# Recognition of an Arm DNA-binding domain by a minibinder

A lysine on one strand of the target, an Arm DNA-binding domain-containing protein from Pseudomonadota, lay against several binder residues at once. Around it, more basic side chains mingled with hydrophobic ones. All structures and outcomes described here were computed, not measured.

Target sequence: MALTARQVETARPKEKDYKLSDERGLYLLVKTTGARYWRLKYRIAGKEKKLALGVYPDVSLAEARIKRVKR

Starting 75-residue minibinder: SMIQRLRARVPRDEARAVRRKIKRIIKKFGGATLREIPAGDYVIYEITVEVYYSTDDADIEALLDLVEPYMFDAQ

Predicted starting complex, target first:
Amino acid sequence: MALTARQVETARPKEKDYKLSDERGLYLLVKTTGARYWRLKYRIAGKEKKLALGVYPDVSLAEARIKRVKR
Amino acid sequence: SMIQRLRARVPRDEARAVRRKIKRIIKKFGGATLREIPAGDYVIYEITVEVYYSTDDADIEALLDLVEPYMFDAQ
Repeated sequence: MALTARQVETARPKEKDYKLSDERGLYLLVKTTGARYWRLKYRIAGKEKKLALGVYPDVSLAEARIKRVKR
Repeated sequence: SMIQRLRARVPRDEARAVRRKIKRIIKKFGGATLREIPAGDYVIYEITVEVYYSTDDADIEALLDLVEPYMFDAQ
């Protein structure tokens, strides 16, 4: 369920964008270009929204989890 | 509502085009501000928008797609 640093490091691009979910709404968006972006799902009045937290590897898994807690 | 704050570091030679796109997109949001900070070979943009339950998901996606390639983690 929770991501490992290895899963994040070894994530490769596919034919479509895809996401790798951590916990409590944090996920890594893997773009077809190979870019990897941290995002956080959250809700406002029952509607799911998304927030950008930064770019892997500039922002590590540990740092992304810290940013999630600060939200 | 939720305040979303984004920071982008854009190479100077890309800054005019990126700034124009940011200004066009953030008009779709309430409470939008854009701050421009020259930083040598780069221009830093600090973007604040307010997200409501009614905010169009496509507008959020467009903003993030534009800004994410330039996001940086300042210390």

That lysine, target K49, formed hydrogen bonds with the backbone of a binder loop. The binder's first strand lay against target Y42 and L51, while its second helix presented acids to target K31, R39 and K50. Each variant was made from the incumbent, the best design so far, and compared with it.

1. The first variant changed M to I at position 2, V to I at 51, Y to F at 52 and D to E at 65. In models of the complex, it bound more favorably than the starting design and became the incumbent. In the first strand, M2 had touched only target Y42; I2 also reached I44, L51 and R71, plausibly filling a largely hydrophobic patch better. Binder I51 kept target K49 but lost I44, F52 lost its backbone hydrogen bond to K49, and E65 kept the salt bridge to K31 but not R39. Binder Q4 traded its hydrogen bonds for one to the target A52 backbone. No single mutation could be credited.

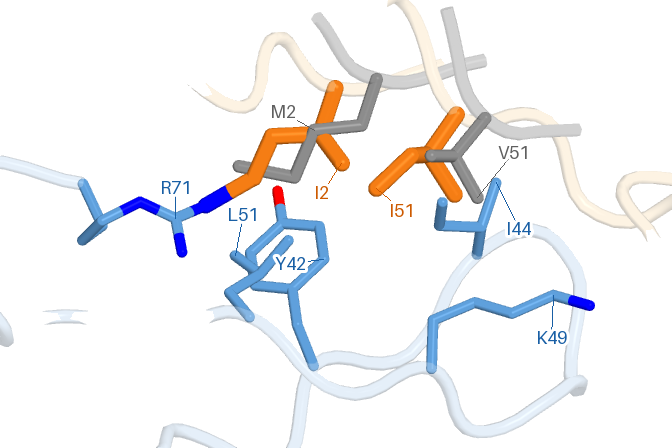
M to I at position 2 and V to I at 51 near target Y42, I44, K49, L51 and R71, with old side chains gray, new ones orange and target residues blue. In every panel, a dashed line is a polar contact in that particular model; the description keeps to bonds found in a majority of the models.

2. With F to L at position 52 and E to K at 68, predicted binding was far worse, and no reliable complex emerged. Helical E68 had lain against target Y37 and paired with R39. A lysine there would face a like charge, a likelier cause than the change at loop residue 52, which had only grazed the target.

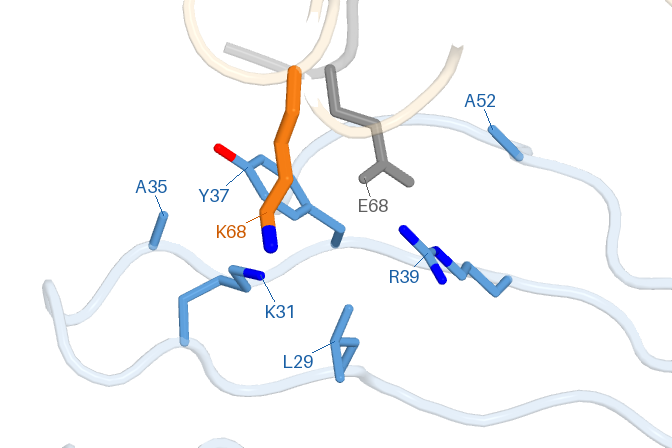
E to K at position 68, overlaid on the earlier pose near target K31, Y37, R39 and A52.

3. A variant with I to V at position 25, F to Y at 52, Y to E at 53 and L to M at 64 performed far worse than the incumbent in prediction. Its placement was uncertain. Binder Y53 had covered target I44, A45 and K47, and L64 had rested on R39, K50 and A52. Either mutation could have disturbed this packing, whereas binder I25 had made no steady contact.

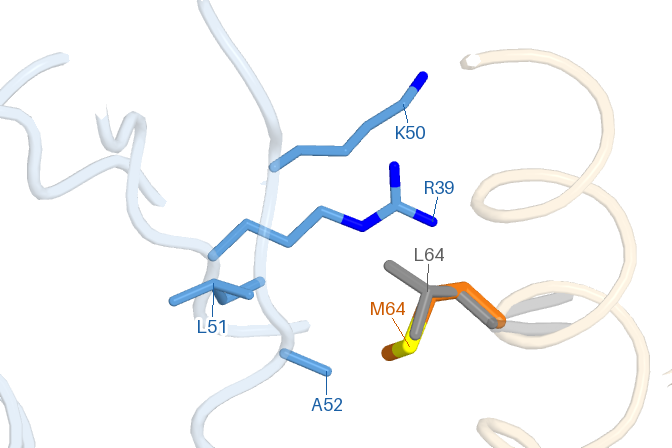
L to M at position 64, overlaid on the earlier pose near target R39, K50, L51 and A52.

4. Changing I to T at position 3 and Y to A at 53 gave a firmer predicted hold, and this variant became the incumbent. Strand residue 3, previously without a steady contact, formed a backbone hydrogen bond to target R71. Loop residue A53 lost target A45 but still touched I44 and K47 and kept its backbone bond to K49. The aromatic ring was evidently dispensable, although the two mutations' contributions were not separated.

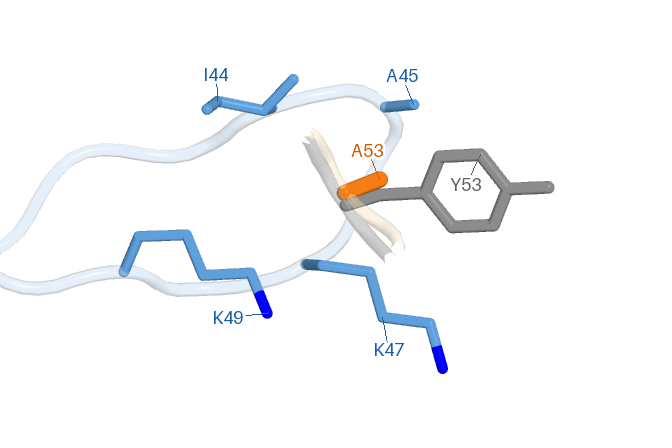
Y to A at position 53 beside target I44, A45, K47 and K49.

5. The next variant changed I to L at position 51, F to Y at 52, D to G at 57 and E to H at 61. Its modelled binding was far less favorable, with no dependable pose. In the second helix, D57 had formed a salt bridge with target K49, and E61 with R39 and K50. Removing both carboxylates probably left this basic surface poorly complemented.

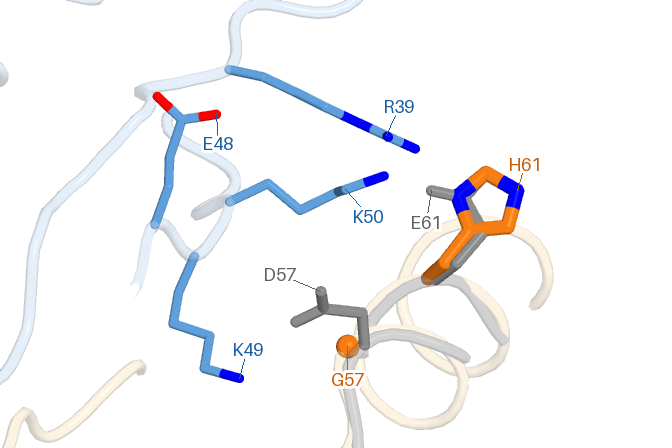
E to H at position 61 and D to G at 57, overlaid on the earlier pose near target R39, E48, K49 and K50.

6. The pairing of K to G at position 28 with D to N at 57 was predicted to bind far worse and could not be placed with confidence. Asparagine resembles aspartate in shape but lacks the charge that paired with target K49. Binder K28 had no steady contact, though glycine might have destabilized its helix.

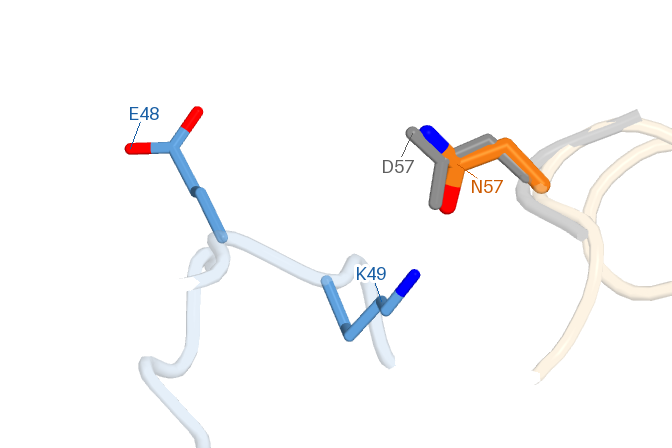
D to N at position 57, overlaid on the earlier pose beside target E48 and K49.

7. Combining D to N at position 57 with E to D at 61 also fell far below the incumbent in prediction. The binder shifted: N57 only brushed target K49, and D61 lost the bridges to R39 and K50. Binder E65 also let go of target K31. Aspartate preserved the charge at 61 but was one methylene shorter, suggesting that reach mattered too.

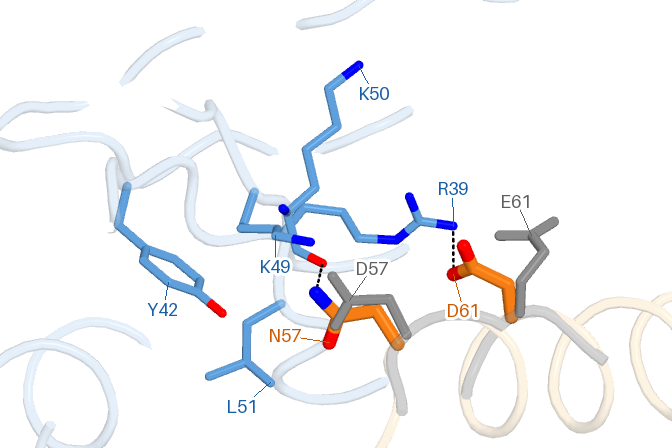
D to N at position 57 and E to D at 61, with the old binder overlaid on the new pose near target R39, K49 and K50.

8. With K to A at position 27 and D to N at 57, the computed hold was far looser and the pose unresolved. Binder K27 had made no steady contact, and alanine generally suits a helix, so suspicion fell on the lost charge opposite target K49.

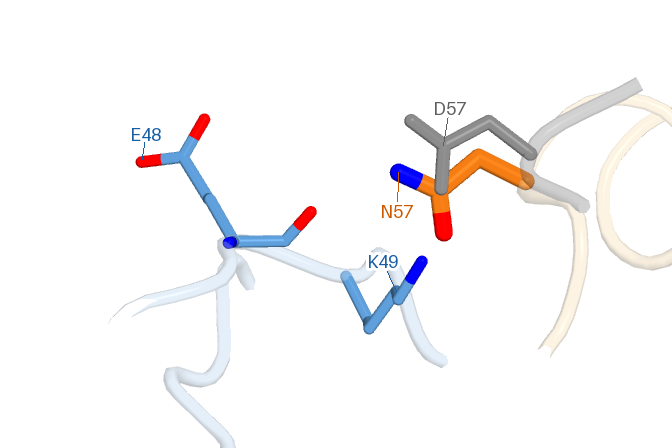
D to N at position 57, superimposed on the earlier pose near target E48 and K49.

9. A variant with Y to F at position 45 and D to G at 73 bound far less favorably in the models. Binder position 45 stayed off the interface. Near the C-terminus, D73 had touched target V59 and made a backbone hydrogen bond to D58, whereas G73 merely skimmed both. The bond from binder T3 to target R71 also vanished. Greater loop flexibility may have outweighed any relief of repulsion from target D58 and E63.

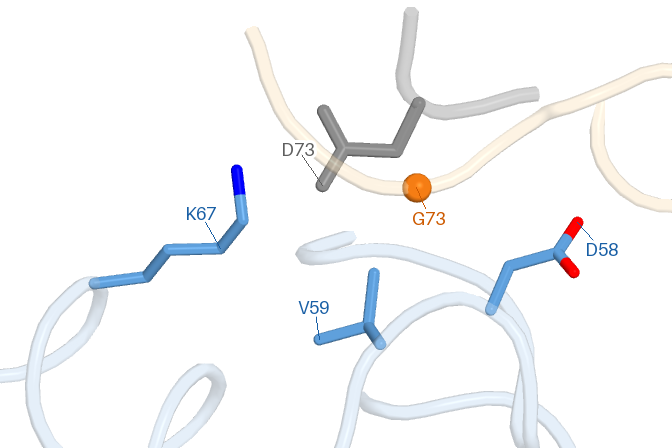
D to G at position 73 beside target D58, V59 and K67.

10. Changing T to S at position 33 and D to N at 57 made predicted binding far worse, without a credible pose. Strand residue T33 had no steady target contact. Asparagine at 57 had now fared badly with four different companions, strongly implicating the lost salt bridge to target K49, although the mutation was never tested alone.

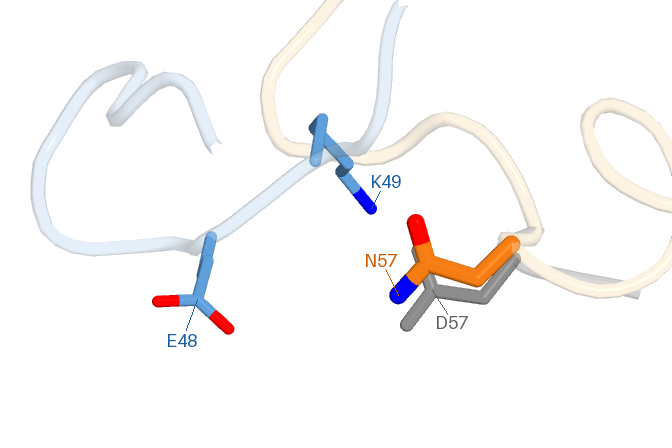
D to N at position 57, placed on the earlier pose next to target E48 and K49.

11. The variant with I to L at position 51, D to T at 57, E to D at 68 and D to W at 73 performed far worse in prediction. No trustworthy arrangement was found. It removed the acid facing target K49, shortened the one facing R39 and put a bulky ring near D58 and V59. Any of these could have contributed.

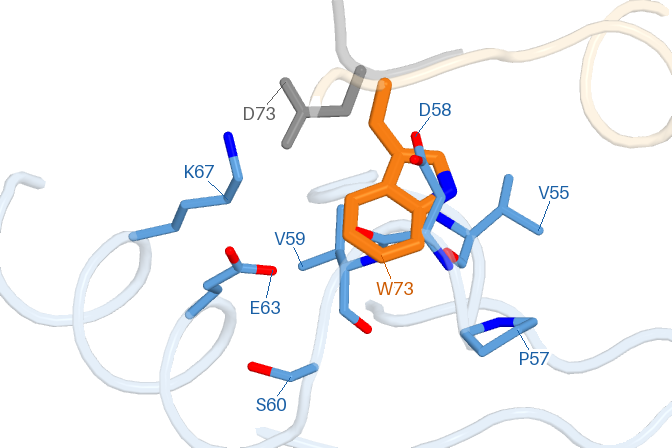
D to W at position 73, overlaid on the earlier pose near target D58, V59, E63 and K67.

12. Mutating Q to D at position 4, D to E at 57, E to D at 65 and F to A at 72 left the predicted hold far looser. Binder D4 gained a salt bridge to target R71 but gave up L51 and the A52 backbone, and T3 lost its bond to R71. Binder D65 switched from target K31 to R39, and A72 settled against D58. Despite its charge, E57 scarcely met target K49, suggesting that this pairing depended on side-chain length.

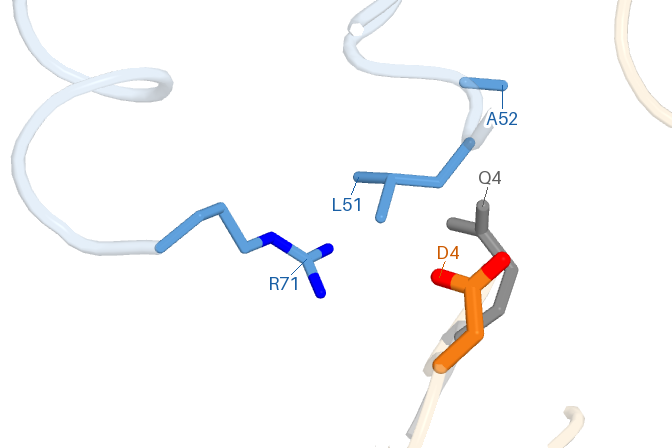
Q to D at position 4 beside target L51, A52 and R71.

13. The next mutations were I to M at position 2, F to Y at 52, A to E at 53 and L to M at 64. Modelled binding was far less favorable and the pose uncertain. Binder I2 and L64 had both packed against target L51, and flexible methionines may have fitted less snugly. The glutamate introduced near target I44 was another possible cause.

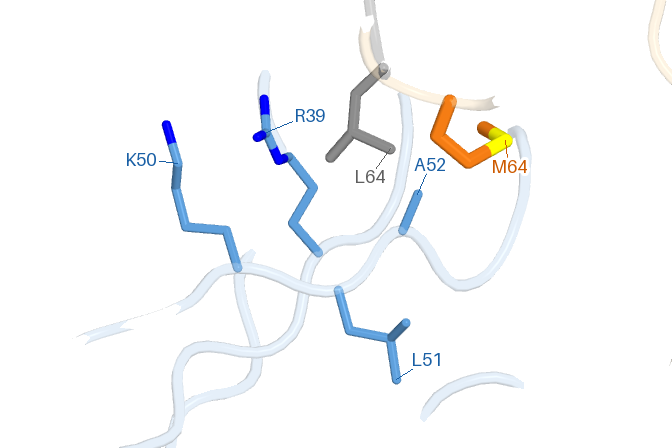
L to M at position 64 with target R39, K50, L51 and A52.

14. With S to I at position 1, D to R at 57, E to Q at 65 and M to F at 71, the design was expected to bind far worse, and it found no reliable placement. Arginine set a positive charge opposite target K49, while glutamine could not keep the salt bridge to K31. How the new ring fitted where binder M71 had touched target A52 remained unknown.

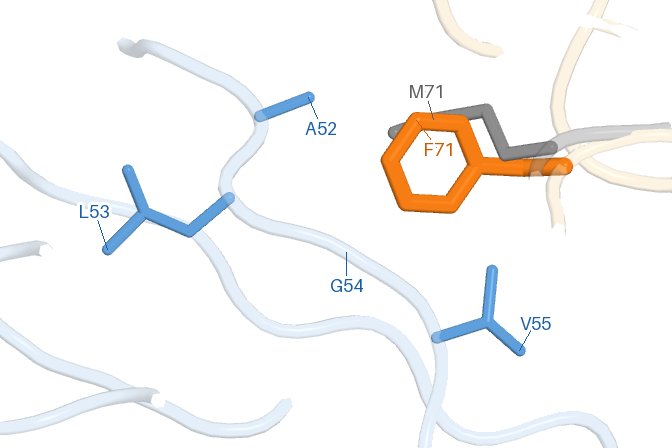
M to F at position 71, overlaid on the earlier pose near target A52, L53, G54 and V55.

15. A variant with S to N at position 1, I to M at 51, A to K at 53 and F to E at 72 ranked far below the incumbent in predicted binding. Its pose was unreliable. Binder positions 1 and 72 had been marginal contacts, but 51 and 53 lay against target K49 and K47, respectively, where an added lysine plausibly met repulsion.

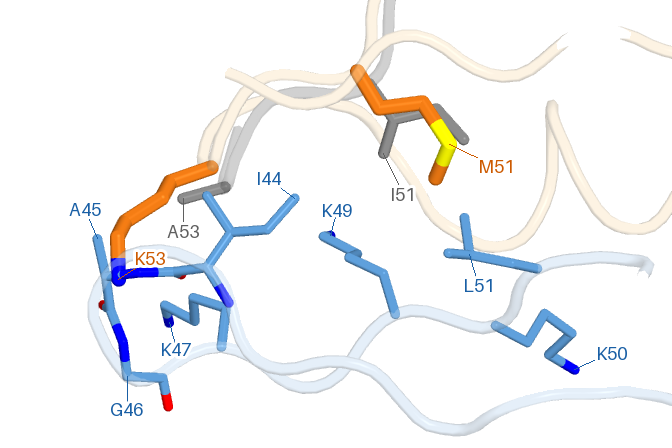
I to M at position 51 and A to K at 53, overlaid on the earlier pose near target I44, K47 and K49.

16. Changing Q to M at position 4, I to T at 51, A to S at 53 and E to D at 61 gave a far looser computed hold and no convincing complex. Binder positions 51 and 53 became more polar where they had packed against target K49 and I44. The acid facing target R39 and K50 was again shortened, consistent with a need for glutamate, though not proof of one.

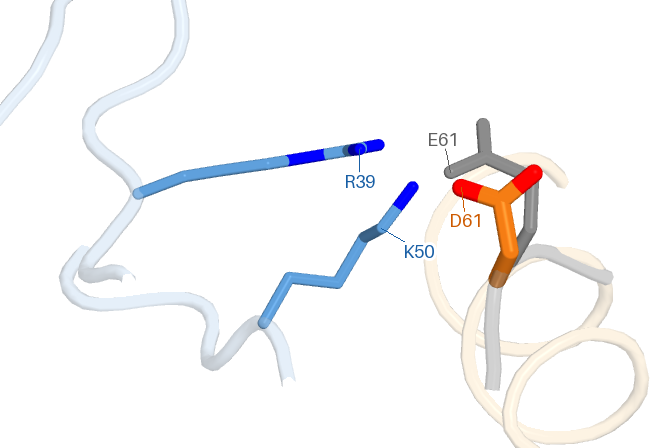
E to D at position 61, overlaid on the earlier pose beside target R39 and K50.

17. The variant with T to I at position 3, I to V at 51, A to D at 53 and D to S at 73 bound less favorably in the models. Binder V51 and D53 retained their contacts with target K49, and S73 hydrogen-bonded to D58 but left V59. Binder I3 lacked the bond to target R71, I2 lost L51, and Q4 moved its hydrogen bond from the A52 backbone to that of K50. A less well seated first strand may explain the decline.

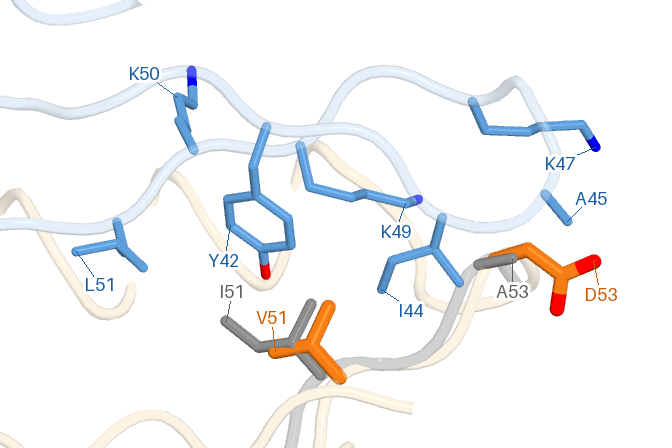
A to D at position 53 and I to V at 51 near target I44, A45, K47 and K49.

The best design was variant 4, which carried forward the mutations of variant 1. Its modelled interface was confident, and it was predicted to bind far better than the starting design.

Final sequence: SITQRLRARVPRDEARAVRRKIKRIIKKFGGATLREIPAGDYVIYEITVEIFASTDDADIEALLELVEPYMFDAQ

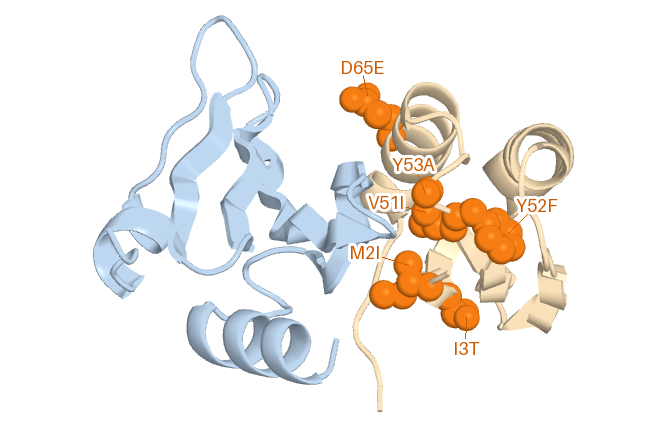
The final complex, with the target pale blue, the binder pale orange and side chains that differ from the start as orange spheres.

The predictions favored an acidic binder helix facing the target's basic strands. The best supported preference was aspartate at 57 for target K49, followed by glutamate at 61 for R39 and K50. Glutamates at 65 and 68 engaged target K31 and R39. Between these acids, binder I60 and L64 supplied hydrophobic packing, and I2 covered target Y42, I44 and L51. Binder T3 and Q4 anchored the first strand to target R71 and A52, while I51 and the backbones of A53 and T55 held K49. Near the C-terminus, binder M71 met target A52, and D73 met D58 and V59.

Since mutations always came in groups, these preferences remained inferences. The models argued against neutralizing or reversing the acids at 57, 61 and 68 or altering their length, and against a charged residue at 53 or glycine at 73.